Q: What is the target?

A: The laminin G-like domain of rat contactin-associated protein like 5-3. All structures and binding outcomes here are computed, not measured.

Q: Here are the starting sequences.

Target: PVSKNTSTSSSAIYTDTVLSKETILLSFVTAQAPTLLLYLNFSTPSFLALLLSRNGSLQILYHLSKGESHMFTVSTENLANRRVHHVKMNRDGTELSIQMDQQLFSYNFPLEAEFLTVRSLILGKVTETLGLDPRVARANSLGFIGCLSSVQYNHIAPLKAALRHASIAPATVQGSLREFSC

The 92-residue minibinder: MKDFDKWIKFDPKENDVTVKLTFDNEDAREKNRAYAIKQLEALLKRARESGGKDEKLEKKIEKLIKEVKKKDPTPIFFLALFFQIDRLEEEQ

The predicted pose of the binder on its target:
Amino acid sequence: PVSKNTSTSSSAIYTDTVLSKETILLSFVTAQAPTLLLYLNFSTPSFLALLLSRNGSLQILYHLSKGESHMFTVSTENLANRRVHHVKMNRDGTELSIQMDQQLFSYNFPLEAEFLTVRSLILGKVTETLGLDPRVARANSLGFIGCLSSVQYNHIAPLKAALRHASIAPATVQGSLREFSC
Amino acid sequence: MKDFDKWIKFDPKENDVTVKLTFDNEDAREKNRAYAIKQLEALLKRARESGGKDEKLEKKIEKLIKEVKKKDPTPIFFLALFFQIDRLEEEQ
């Protein structure tokens, strides 16, 4: 749908534009599989979810074009092993570069994929579950259990925003955030 | 970047924990504007009281205050501004 932001009277501050590049950083510790690590909403019905499968494998499930959702398994290793893991993802056009700990992977999105500005970003548990892809819903069912750190989407640091600016929209926190030595 | 690398525990035993950033929430615009101006004016006061060591910093802060007051900013603009304010605080 058309965003209210398209009615700005000055330079475009935020619009539904096609993005050429994106960066995602995330570090985690968990023993839970399946589990949802990060969820991005774009224009409905478009989304991107970073999750661990039942086997603890890192997967990207997304809907960025007309038709069905797509899934890409980055690695088959079990990452739900209570050890620290670091994920860095860089997209340039349709090319996605992924660093998981010391390993490098690549993926090419379909040419028809549309990379719009994110409308919301969720960590922990997605609470609006109506319409979620069944695989996301399964990974989301108990909420994320574990620790997260160094989460970044482009120039936005969601955990830092939640820790420092939680009383200010656009960042909201349900439950209590606790700094912890994980 | 301060606080970026802190480890945050998510344990839903007592309560589900959700962090949600919403980038199209227009309802909080005037609250965010007031908060941003308050933070920027505090930074400007401290910069002036430090003996005027960095006129570039004072000018930069004054410009940001003008931009916040004149523009019709979005939530993502304010989030980016709050991180810039954090960086400016750390540099002082």

Where does it sit?

A: Along target strands around L123, L148 and T172, and against the helix spanning P158 to R164. Substitutions are always the binder's, and each candidate is compared with the working design.

Q: Strand residue K9 touches target C147 and F180; loop residue W7 contacts target S27, F28, V29, V84 and C147 to S149. Would you estimate that W7Y/K9F strengthens, weakens or preserves binding?

A: Weakens it greatly, by this estimate. No reliable pose emerges. Tyrosine may not fill tryptophan's broad footprint, though K9F could contribute.

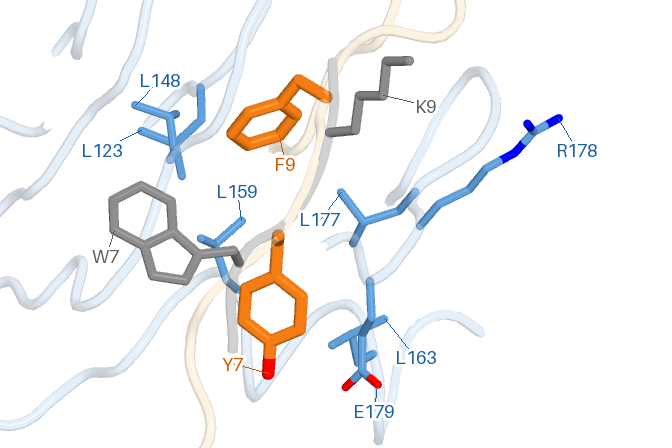
W7Y/K9F near target L148, R178 and E179, with old side chains gray, new ones orange and target residues blue. The close-ups each come from a single predicted structure, whose polar contacts are dashed; the text counts only contacts that most of the models share.

Q: Loop residue D16 salt-bridges target K125; helix residues F77 and F82 touch target I13 and H165/I168, respectively. Which way does D16S/F77Y/F82M move predicted binding?

A: Neither way. The salt bridge and the I13 contact go, and M82 keeps only H165. Binder F78 picks up target I168 and P170, perhaps compensating.

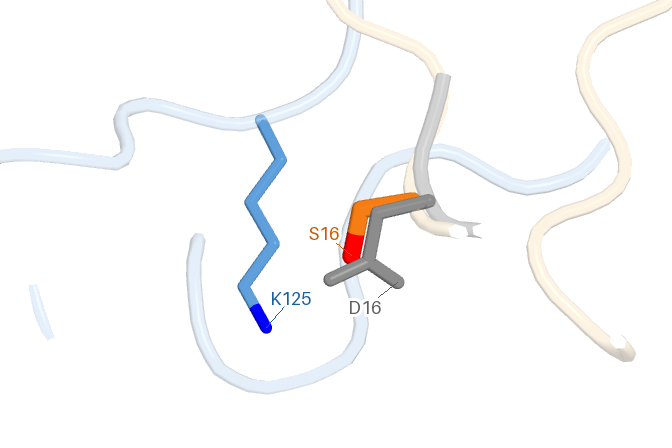
D16S beside target K125.

Q: Strand residue T22 pairs with target P170's backbone, K63 has no steady contact, and helix residue F83 rests on target I156, A157 and A161. True or false: T22D/K63Q/F83N lowers predicted binding.

A: False; it is predicted to bind better and becomes the working design. N83 hydrogen-bonds to target K160 and H155's backbone, D22 keeps its pairing, and Q63 stays clear. A small polar side chain may suit position 83, though no substitution is isolated.

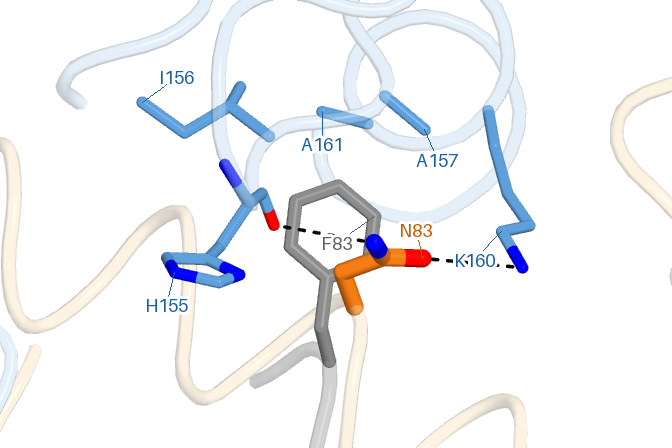
F83N among target H155, I156 and K160.

Q: Helix residue K60 has no steady contact, while F82 touches target H165 and I168. Would K60D/F82L be expected to bind less well?

A: No, better by prediction, so both carry forward. D60 hydrogen-bonds to target S10, L82 keeps H165, and binder F78 reaches I168. The new bond or leucine's smaller size may help.

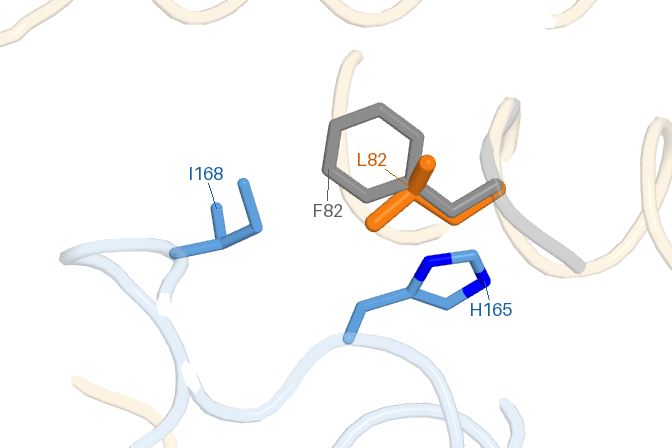
F82L beside target H165 and I168.

Q: Strand residues I8 and L21 touch target L159/L163/L177 and P158/A171, respectively; F77 touches target I13. Does I8M/L21F/F77R disrupt the modelled association?

A: No, it is essentially unaffected in the model. M8 and F21 keep those hydrophobic contacts, F21 adds target A161, and R77 loses I13. Both strand sites seem to accept other nonpolar shapes.

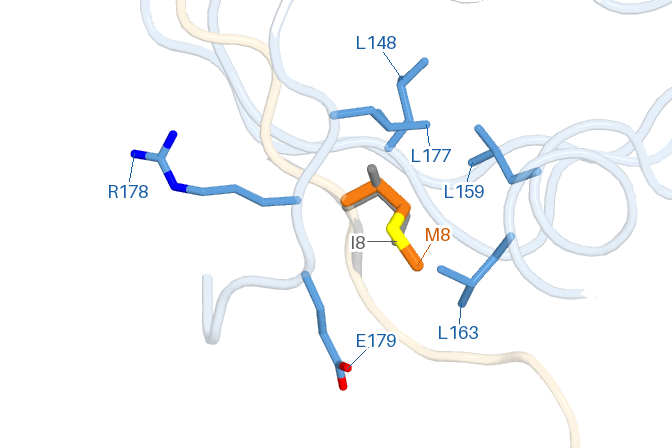
I8M near target L159, L163 and L177.

Q: K9 lies near like-charged target R178, and D16 salt-bridges target K125. Would dropping K9A/D16N mean missing a better binder?

A: No, predicted binding is about the same. A9 loses target C147 and F180 but keeps its backbone bond to R178; N16 touches K125 without the salt bridge. Neither original side chain appears essential.

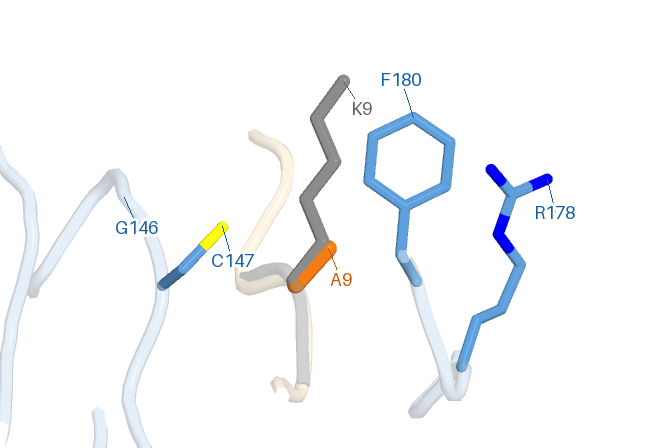
K9A near target C147, R178 and F180.

Q: K9 and D22 bond to the backbones of target R178 and P170. What is your estimate for K9R/D22Y?

A: Binding is preserved, by this estimate. Both bonds persist, R9 still faces a like charge, and Y22 adds packing against target P170 and T172. Backbone pairing probably matters more here.

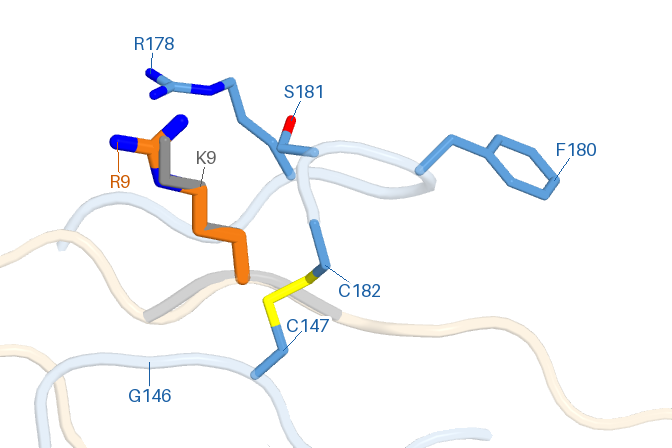
K9R near target C147 and R178.

Q: Loop residue K6 touches target E179 and bonds to S149 through its backbone; K9 neighbours target R178. In which direction does K6D/K9E shift predicted binding?

A: No real shift. E9 salt-bridges R178, while D6 loses E179 and binder W7 loses its backbone bond to target F180. Gains and losses may cancel.

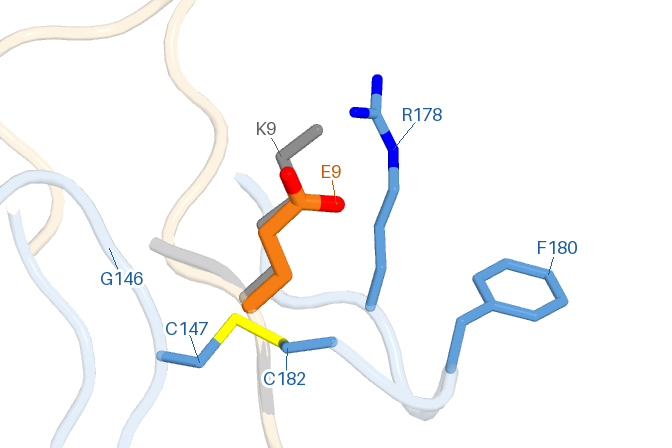
K9E near target C147, R178 and C182.

Q: Helix residue F78 touches target I168 and P170, L81 touches target I13, and L88 has no steady contact. True or false: F78Y/L81F/L88F lowers predicted binding.

A: True, predicted binding falls sharply. Y78 loses its contacts, F81 shifts to target Y14, and F88 stays clear. A hydroxyl may suit the nonpolar I168/P170 patch poorly, or the added bulk may displace the helix.

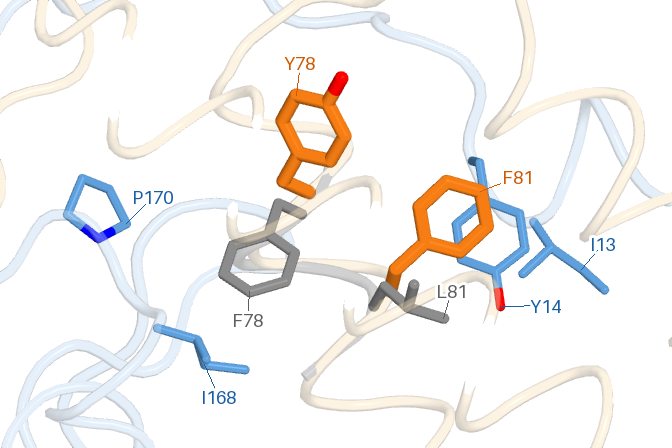
F78Y/L81F near target I13, Y14, I168 and P170.

Q: Loop residue F4 touches target S150 and K160; strand residues V19 and K20 touch target A162/L177 and I122, respectively. Would F4Y/V19I/K20E be expected to bind less well?

A: No, about as well by prediction. Y4 adds target L159 and L163, while I19 and E20 retain their contacts. Isoleucine conserves valine's branched, nonpolar character, which probably suits this spot.

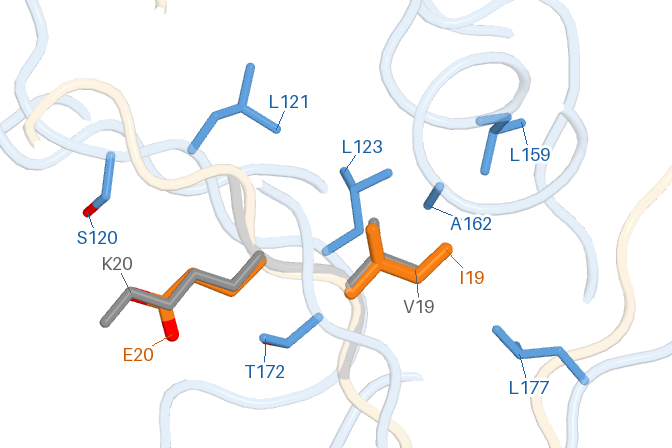
V19I/K20E near target L123, A162, T172 and L177.

Q: Among loop residues, K2 has no steady contact, K6 touches target E179, and V17 touches target L177 and K125's backbone. Does K2I/K6S/V17A disrupt the modelled association?

A: No, the model has it strengthened, making this the working design. I2 packs against target L163 and E179 and bonds to R164 through its backbone. S6 hydrogen-bonds to E179; A17 keeps only L177. Better anchoring of the binder's N-terminus is a plausible reason.

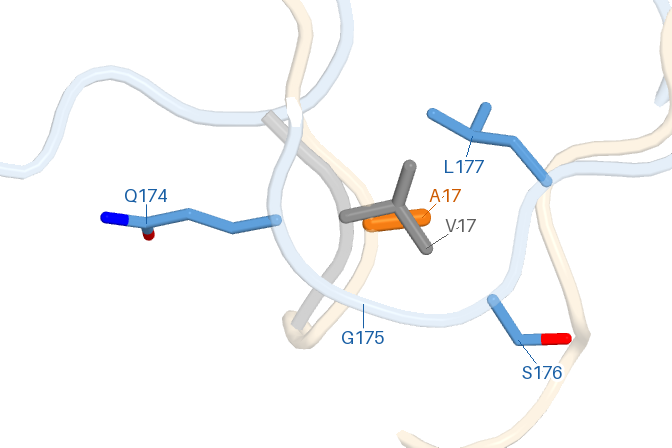
V17A near target S176 and L177.

Q: Strand residue F10 nestles among target L123, F144, L148, L159 and L177. V19 touches target L123, A162 and L177; helix residue D86 salt-bridges target K160 and R164. Would dropping F10A/V19T/D86Y mean missing a better binder?

A: No, drop it; predicted binding declines steeply. A10 keeps only its backbone bond, T19 trades its packing for target L159, and Y86 moves to target H155, I156 and A161 without salt bridges. An emptied pocket, added polarity and lost charge pairing could each contribute.

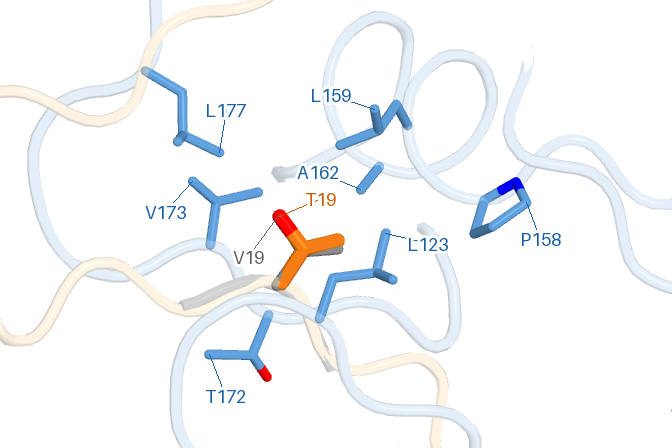
V19T among target L123, L159, A162 and L177.

Q: K9 still neighbours target R178, and strand residue T18 hydrogen-bonds to the backbones of target K125 and Q174. By your estimate, does K9E/T18S strengthen, weaken or preserve binding?

A: Preserves it, by this estimate. E9 salt-bridges R178, and S18 keeps only Q174. That salt bridge may be too exposed to add much.

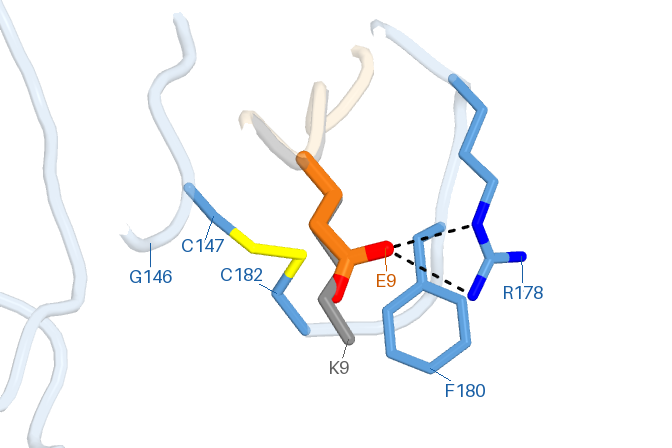
K9E near target R178 and F180.

Q: K9 touches target C147 and F180, helix residue Y35 touches target I168, and loop residue K71 touches target Y14. Which way does K9L/Y35R/K71F move predicted binding?

A: Downward. L9 and R35 keep those contacts, but F71 loses Y14 and binder K31 loses I168. Given position 9's tolerance, the other two are likelier causes, though the contacts don't settle it.

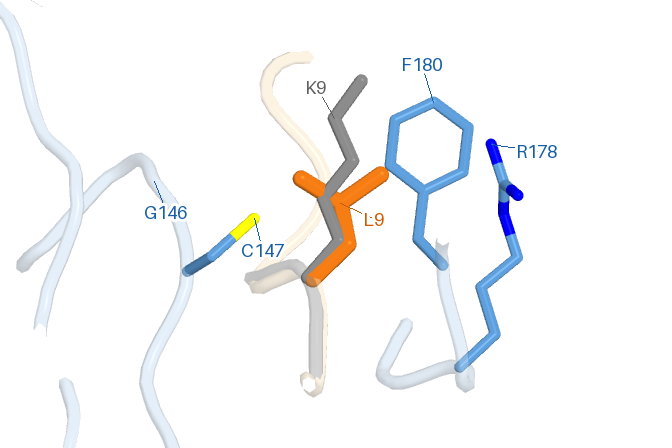
K9L near target C147, R178 and F180.

Q: T18 bonds to target K125 and Q174; K20 touches target I122 and pairs with T172. True or false: T18S/K20E lowers predicted binding.

A: False; it is predicted to bind about as well. Only the K125 bond goes. The intact strand pairing probably explains the tolerance.

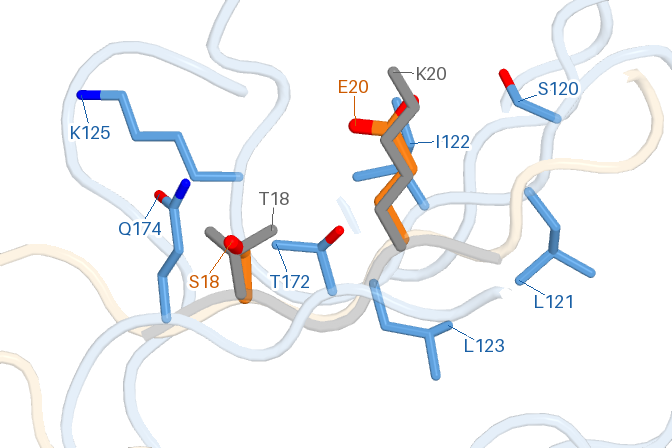
T18S/K20E near target I122, K125, T172 and Q174.

Q: Helix residue I76 only grazes target T117, V118 and I156, and K9 sits by target R178. Would K9E/I76Q be expected to bind less well?

A: No, about as well by prediction. E9 again forms its salt bridge, and Q76 skims V118 and I156, suggesting a peripheral position.

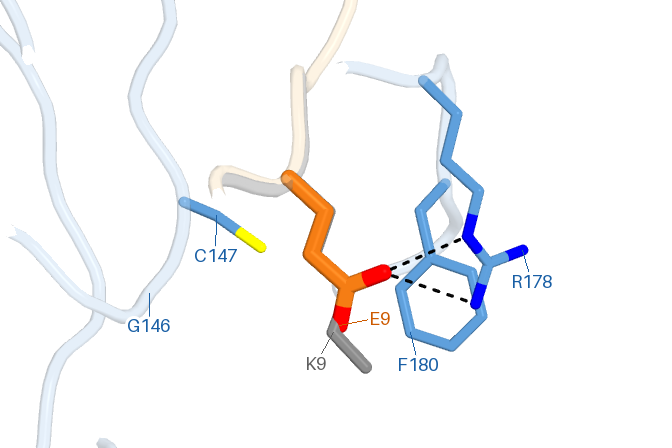
K9E beside target C147 and R178.

Q: Which design comes out best overall?

A: The one carrying K2I/K6S/V17A/T22D/K60D/K63Q/F82L/F83N, with a confident modelled interface and far better predicted binding than the start.

Its sequence: MIDFDSWIKFDPKENDATVKLDFDNEDAREKNRAYAIKQLEALLKRARESGGKDEKLEKDIEQLIKEVKKKDPTPIFFLALLNQIDRLEEEQ

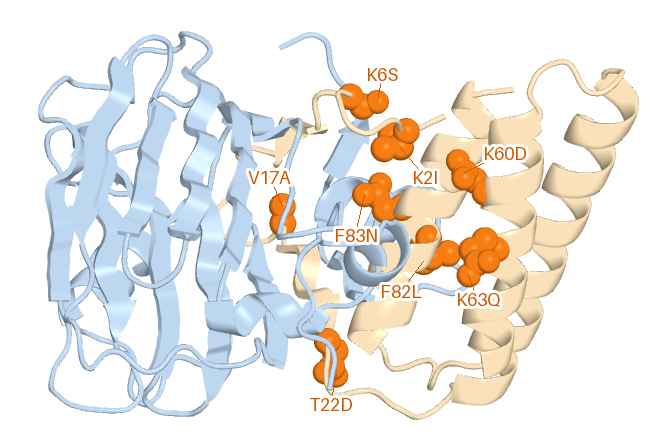
The final complex, with the target pale blue, the binder pale orange and substituted side chains as orange spheres.

Q: What does this target want from a binder?

A: The predictions favor two backbone-paired strands, around binder positions 8 to 10 and 18 to 22, with large aromatics at W7 and F10 and nonpolar side chains at 8, 19 and 21. On the helix, they favor F78 against target I168 and P170, leucine at 82, hydrogen-bonding asparagine at 83, and acidic D86 facing target K160 and R164. Hydrophobic I2 and small, polar S6 appear to suit the N-terminus. Positions 9, 16, 20 and 22 accept varied side chains, and charge matching at 9 brings no clear predicted gain.

They disfavor shrinking W7 or F10, adding polarity at 19 or 78, removing D86's charge, enlarging 81 and 88, and Y35R with K71F. Those substitutions all came in groups, so each individual warning is an inference.